# Substitutions in a nanobody against glutaredoxin

The target is glutaredoxin from Gammaproteobacteria.

Target sequence: MTEDSLVLYYREGCHLCEEMAALLFRGWPHLAERLSWRDVDSDAQWRERYGLKVPVLCLNDETICEYFADIERLSARFGAPANPL

Starting nanobody, numbered sequentially rather than by an antibody scheme: AVQLQASGGGFVQPGGSLRLSCAASGFTSGLPFMGWFRQAPGKEREFVSSIFLLVDYTNYADSVKGRFTISRDNSKNTVYLQMNSLRAEDTATYYCAKGLNLYLTEDNVYWGQGTQVTVSS

In silico complex, binder last:
């Protein structure tokens, strides 16, 4: 079964969120293009669960990385980056 | 109330240029992608272009690559579509949209009113 849920939780004005977004689009563009981008401040439950951790990348509700990009974990899960980081 | 106001359409000869604008208002937060679809009479609506408002990451339909450029001005909550080298097949109503992903899928997408682009000699 392959209908994976790919979500990135972010906040507008968050510098770390911008850095992770840029890194994902550069290194894993096919992943970044599949993401559903959720603003944590648009939903009270997301704000409570993720608001102090943004950016948070989730696959099927598993946290892959939070706060900072984890290049080693991203590479292990999704393959080597398509472009130099 | 949320609103997407598209403007800038008109009549133009083949090879000409137009610039469309879409101003967003009333959105609190979220929906970090904006873009354009178009629909010609008797045809299904098709994706034209989108931009990620958080970073300047853009996407284009193959039929418009190299001719159209999407851009944003976050201080005005506005995106633009610069359309160059226009052809008769670009004739359509152009719709602005705002949504949750790069391809602006039908779910959770807000649509503006369209603006007409007519390319005719």
């Amino acid at each position: 079964m392959t209908e994976d849920s790919l979500v990135l939780y972010y906040r507008e004005g968050c510098h770390l969120c911008e850095e992770m977004a840029a890194l994902l689009f550069r290194g894993w563009p096919h992943l970044a293009e599949r993401l559903s981008w959720r603003d944590v401040d648009s939903d009270a439950q997301w704000r409570e669960r993720y608001g102090l951790k943004v950016p948070v990348l989730c696959l099927n509700d598993e946290t892959i990385c939070e706060y900072f990009a984890d290049i080693e974990r991203l590479s292990a899960r999704f393959g080597a980056p398509a472009n130099p980081l | 109330a949320v609103q997407l106001q598209a403007s800038g359409g008109g009549f133009v000869q083949p090879g000409g240029s137009l610039r469309l604008s879409c101003a967003a208002s009333g959105f609190t937060s979220g929906l970090p992608f904006m873009g354009w679809f178009r629909q010609a009479p008797g045809k299904e609506r098709e994706f034209v272009s989108s931009i990620f408002l958080l970073v300047d990451y853009t996407n284009y339909a193959d039929s418009v690559k190299g001719r159209f450029t999407i851009s944003r001005d976050n201080s005005k909550n506005t995106v633009y579509l610069q359309m160059n080298s226009l052809r008769a097949e670009d004739t359509a109503t152009y719709y602005c949209a705002k949504g949750l992903n790069l391809y602006l899928t039908e779910d959770n997408v807000y649509w503006g009113q369209g603006t007409q682009v007519t390319v005719s000699s």

All structures and effects on binding described here are computed, and none has been checked by experiment.

## Trial 1: F52W

The CDR2 substitution F52W comes out behind the starting design, our first reference, in the prediction. Binder F52 rests against target A21, F25 and W37, whereas the tryptophan variant cannot be placed reliably. The larger ring may fit this hydrophobic patch poorly, so F52 stays.

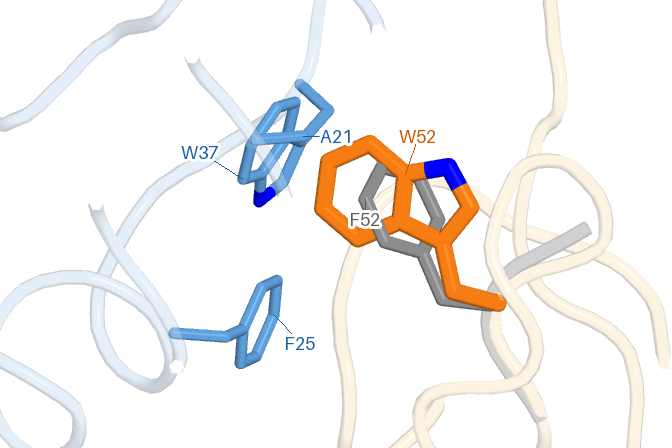
F52W laid onto the reference pose near target A21, F25 and W37, with the old side chain gray, the new one orange and target residues blue. Each close-up shows one of several predicted models, with close polar atoms joined by dashes; a bond that most other predictions lack is treated as absent in the text.

## Trial 2: Y57N

Y57N, also in CDR2, is predicted to diminish binding. The binder's tyrosine lies against target F25 and hydrogen-bonds to target E33. The variant has no dependable pose, but a short, polar asparagine would plausibly cover F25 less well. The reference is unchanged.

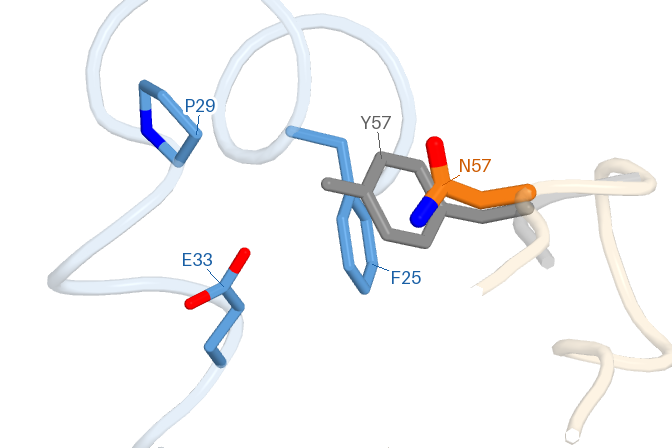
Y57N with target F25, P29 and E33.

## Trial 3: Y103L

With Y103L in CDR3, predicted binding is stronger. Leucine gives up the tyrosine's hydrogen bond to target E33 but still touches that residue, and neighboring binder L102 gains contact with target F25. An exposed hydrogen bond often contributes little because water competes for both partners, which may make this one easy to trade for packing. The variant becomes the reference.

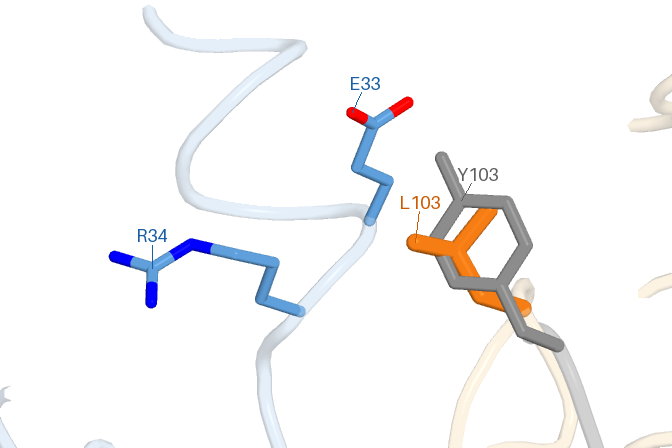
Y103L with target E33 and R34.

## Trial 4: L53K and L100N

Together, L53K in CDR2 and L100N in CDR3 come out ahead in the prediction. Binder L53 has no consistent partner, while K53 lies against target E12 and forms a salt bridge with it. Binder N100 preserves the backbone-to-backbone hydrogen bond with target W37 and adds a hydrogen bond to target S36. Elsewhere, binder V55 gains target F25, binder Y57 gains target A32, and binder L102 shifts from F25 to A32.

Both substitutions replace a hydrophobic side chain with one that complements a polar neighbor, a plausible benefit, though neither can be credited separately. Both join Y103L in the reference.

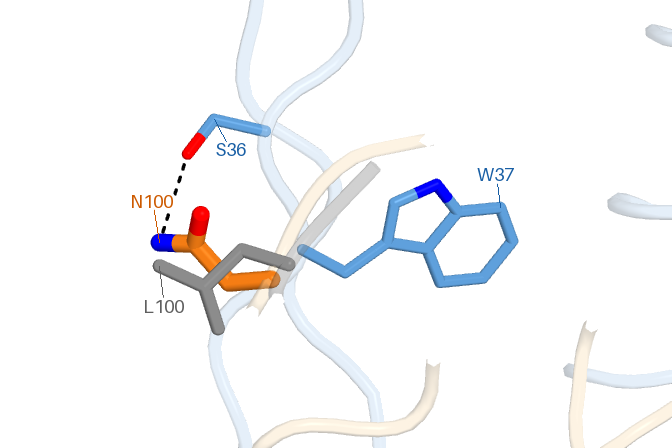
L100N with target S36 and W37.

## Trial 5: F52I and L102A

Pairing F52I in CDR2 with L102A in CDR3 is inferior by the score. Binder I52 keeps target W37 but loses F25. Where binder L102 sits against target A32, alanine only grazes A32 and E33. Either smaller side chain could cost useful hydrophobic packing, and neither is kept.

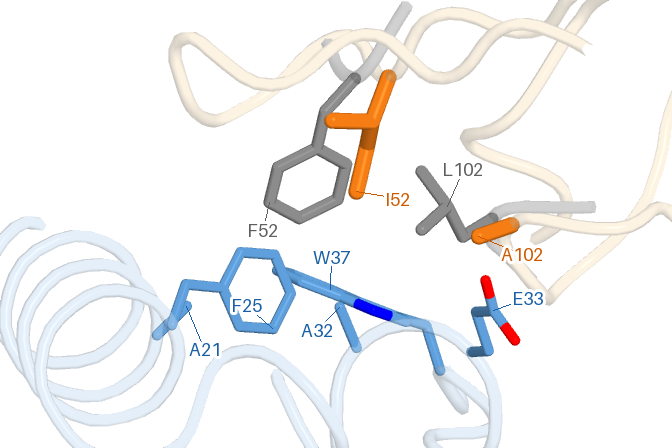
F52I and L102A with target A21, F25, A32, E33 and W37.

## Trial 6: L103I

Predicted binding is weaker with L103I in CDR3. Binder L103 only brushes target E33 in the reference, and isoleucine makes no lasting contact. Binder Y57 and L102 both lose target A32, although binder F33 gains target F25. Moving the branch closer to the backbone may shift the loop, so even a residue with little direct contact could affect the fit. L103 stays.

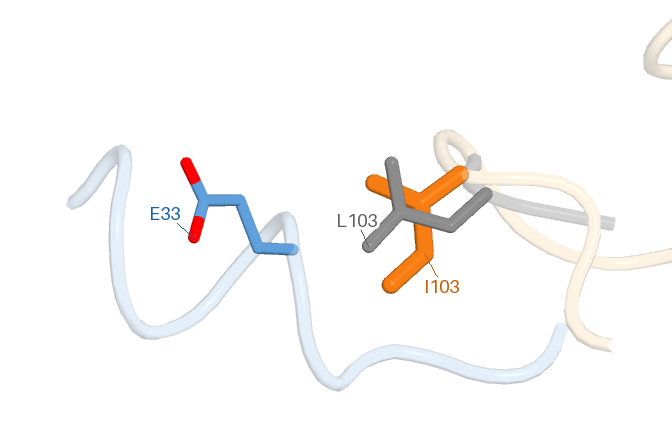
L103I with target E33.

## Trial 7: L54F and Y57R

The CDR2 pair L54F and Y57R comes out far behind in the prediction. Binder L54 touches target Y10, while phenylalanine also reaches target E12, E18 and W37. At binder position 57, arginine keeps target F25 but loses A32. Packing also disappears between binder P32 and target Y10, binder K53 and target E12, and binder V55 and target A21.

The new ring may gain its contacts by displacing neighbors, or the arginine's charge may suit the hydrophobic patch poorly. The pair is dropped.

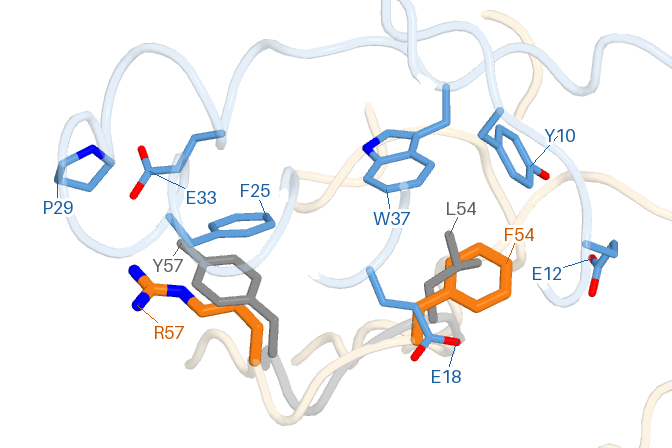
L54F and Y57R with target Y10, E12, E18, F25, P29, E33 and W37.

## Trial 8: S29G and G30A

In CDR1, S29G with G30A is predicted to diminish binding sharply. Binder S29 and the backbone of G30 both hydrogen-bond to target D39. Their replacements merely skim D39, with A30 also grazing target Y10, and binder K53, V55 and Y57 each lose some packing.

Removing the serine hydroxyl and restricting the glycine's backbone freedom could each undo this polar anchor. The trial does not separate them, and the reference stands.

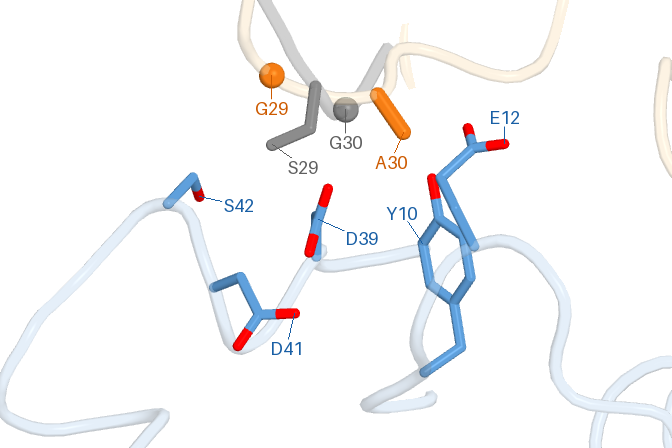
S29G and G30A with target Y10, E12, D39, D41 and S42.

## Trial 9: F33I

The CDR1 substitution F33I is inferior to the reference by the score. Both side chains touch target W37, but the surroundings rearrange. Binder V55 trades target E18 for A22, and binder Y57 trades packing on target A32 for a hydrogen bond to target E33. Binder L102 gains target F25, while binder K53 loses its packing against target E12. These mixed changes do not clearly explain the result. F33 is retained.

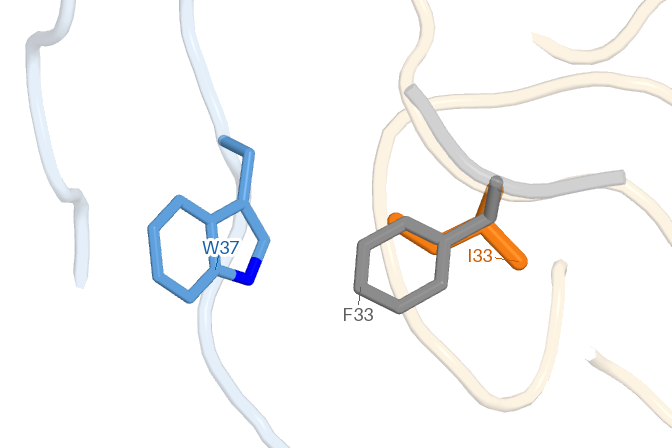
F33I with target W37.

## Trial 10: F52M

Predicted binding is much weaker with F52M in CDR2. Methionine still meets target W37 but no longer F25, and binder V55 loses target A21. A flexible chain, although hydrophobic, probably cannot reproduce the shape of the flat phenyl ring. The substitution is set aside.

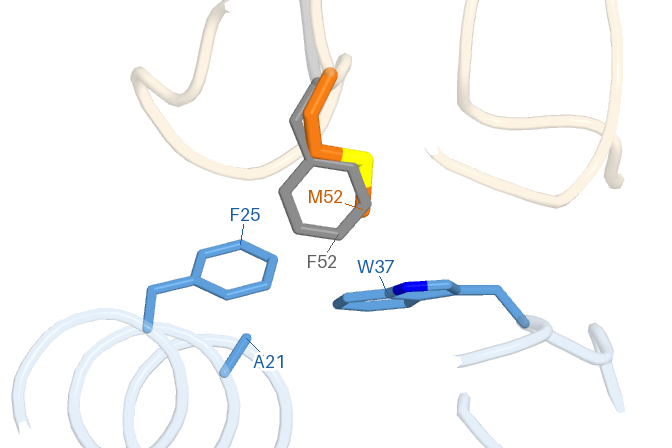
F52M with target A21, F25 and W37.

## Trial 11: F52L

At the same position, F52L falls far behind in the prediction. Leucine keeps the phenylalanine's partners, target F25 and W37, yet binder V55 loses target A21 and F25, and binder K53 no longer packs against target E12. Touching the same residues need not mean fitting equally well: the ring may also help position the rest of CDR2. F52 remains.

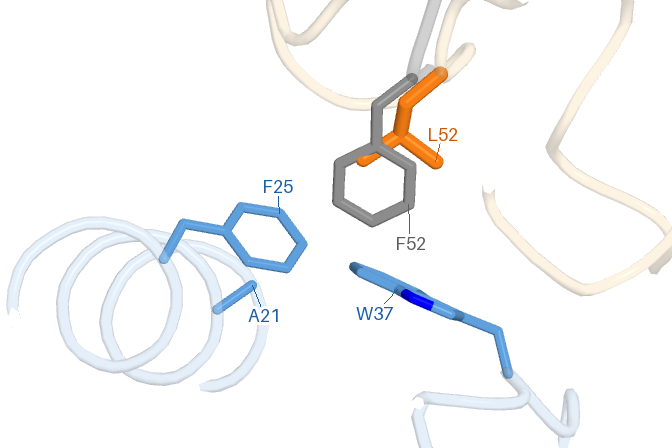
F52L with target A21, F25 and W37.

## Trial 12: P32T

P32T in CDR1 is predicted to diminish binding greatly. Binder P32 nestles against target Y10 and W37, while the threonine variant yields no trustworthy pose to compare. Proline both restrains the backbone and packs well on aromatic rings, and either property may matter here. The proline is kept.

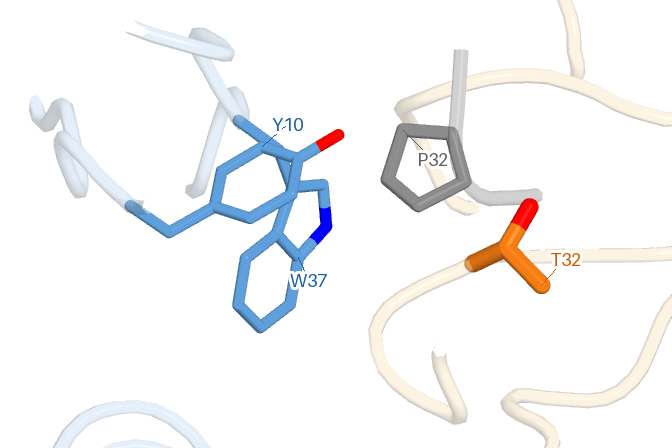
P32T with target Y10 and W37.

## Trial 13: L54I and L103I

Combining L54I in CDR2 with L103I in CDR3 is markedly inferior by the score. Binder I54 keeps target Y10 and adds E18, while binder position 103 stays in marginal contact with target E33. However, binder K53, V55 and Y57 lose their packing against target E12, F25 and A32, respectively.

Branching near the backbone may disturb the loops. L103I is already unfavorable alone, but L54I is not tested by itself, so its share is uncertain. Neither is carried forward.

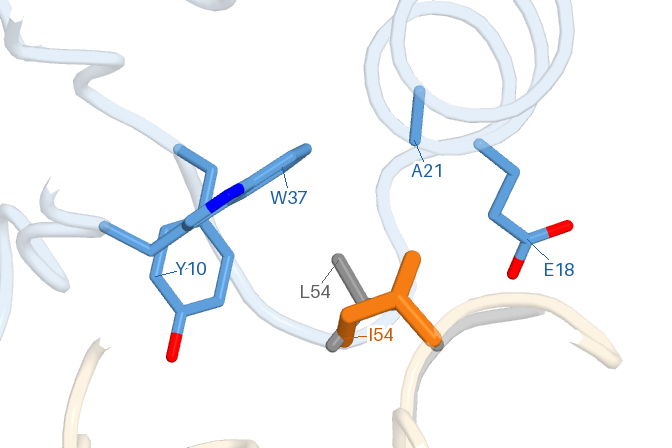
L54I with target Y10, E18, A21 and W37.

## Trial 14: V55H and Y57M

With V55H and Y57M in CDR2, predicted binding is far weaker. Binder V55 lies along a target helix at E18, A21 and F25, whereas histidine meets only A22. Binder M57 retains target F25 but loses A32. Binder K53 and L102 also lose their packing against target E12 and A32, respectively. A polar ring may suit this largely nonpolar helix face poorly, though the methionine could also be responsible. The reference holds.

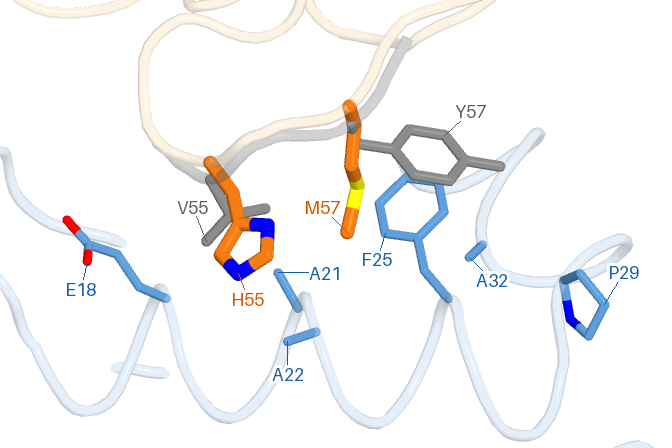
V55H and Y57M with target E18, A21, A22, F25, P29 and A32.

## Trial 15: V55I

V55I in CDR2 is predicted to boost binding. Isoleucine keeps the valine's contacts with target E18, A21 and F25 and extends to A22, although binder Y57 loses target A32. The small alanines on this helix probably leave room for an extra carbon on a side chain that preserves valine's branching and nonpolar character. V55I enters the reference.

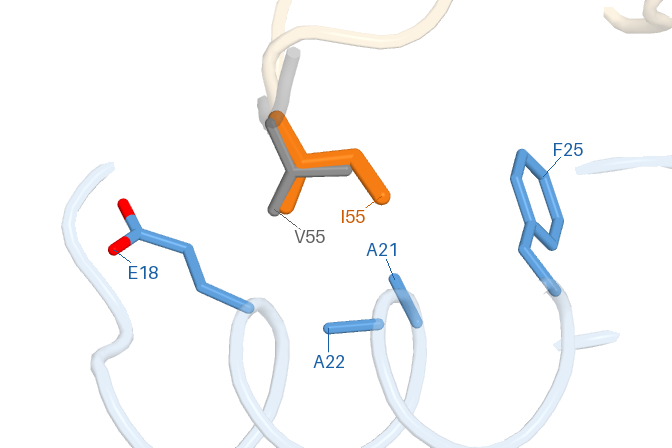
V55I with target E18, A21, A22 and F25.

## Trial 16: N101R and L103I

The CDR3 pair N101R and L103I comes out far behind the new reference in the prediction. Binder N101 only grazes target L35, while arginine lies against target S36 and hydrogen-bonds to it. Binder I103 also makes firmer contact with target E33 than leucine does. These added contacts do not explain the large drop, and N101R cannot be judged apart from L103I. Both are discarded.

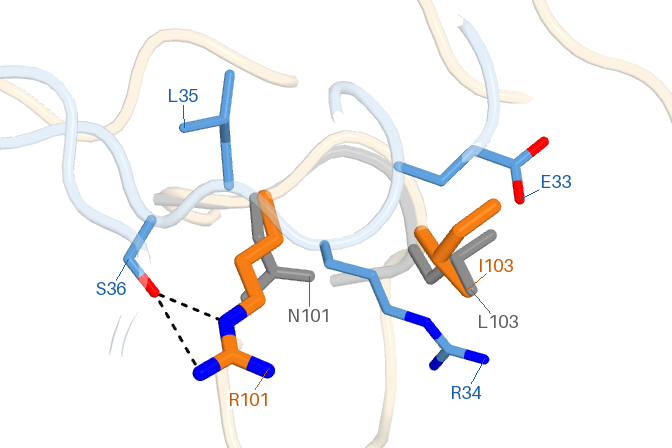
N101R and L103I with target E33, R34, L35 and S36.

## Trial 17: F52K

F52K in CDR2 makes predicted binding much weaker. Lysine touches target W37 but not F25. Binder P32 loses target Y10, and binder L54 loses target Y10 and W37, although binder N100 regains a hydrogen bond to target S36 that the current reference lacks. As with the other replacements here, losing the phenyl ring's fit is the likely problem, perhaps compounded by a charge in a hydrophobic patch. F52 stays.

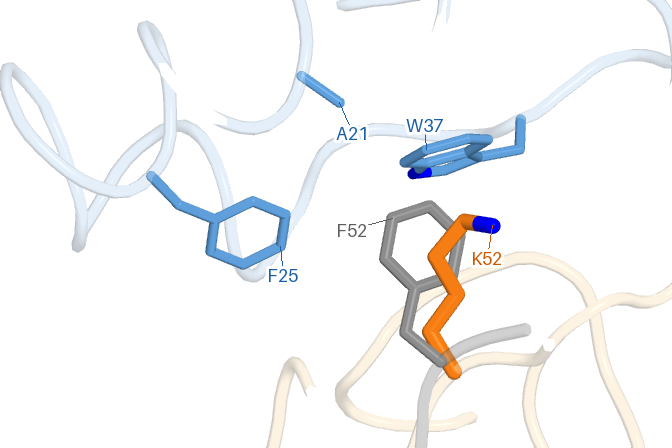
F52K with target A21, F25 and W37.

## The final design and what this target wants

The best design of the series is the trial 15 variant, which carries L53K, V55I, L100N and Y103L. It comes out far ahead of the start in the prediction, and its interface is modeled with confidence.

Final sequence: AVQLQASGGGFVQPGGSLRLSCAASGFTSGLPFMGWFRQAPGKEREFVSSIFKLIDYTNYADSVKGRFTISRDNSKNTVYLQMNSLRAEDTATYYCAKGNNLLLTEDNVYWGQGTQVTVSS

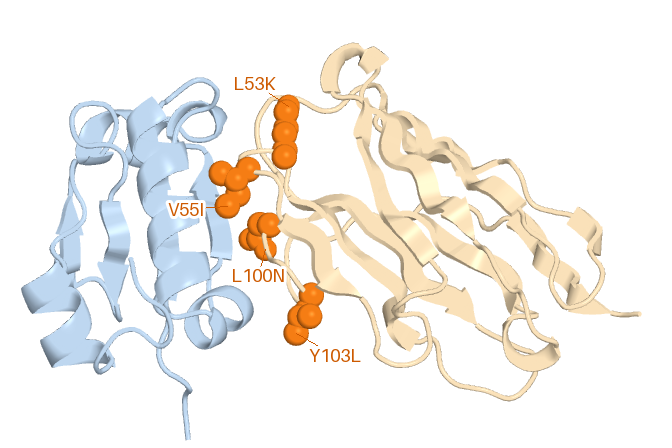
The final complex, with the target pale blue, the binder pale orange and the side chains that differ from the start as orange spheres.

The predictions favor a closely fitted hydrophobic surface over target Y10, F25 and W37, supplied by binder P32, F33, F52, L54 and Y57. Phenylalanine at 52 is the clearest preference, since larger, aliphatic and charged replacements all fall behind. Single substitutions also support proline at 32 and the aromatic residues at 33 and 57. Beside this core, isoleucine is favored at binder position 55, along the target helix from E18 to F25.

Around that surface, the favored design matches polar groups. Binder S29 and G30 hydrogen-bond to target D39, binder K53 pairs with target E12, and binder N100 bonds backbone to backbone with target W37, though K53 and N100 are supported only as a pair. In CDR3, binder L102 covers target A32, and leucine is preferred to tyrosine or isoleucine at 103.

The predictions argue against replacing binder F52 or P32, disturbing the S29 and G30 pair, or choosing a side chain just because it touches more of the target. A new contact has to be weighed against what happens to the rest of the interface.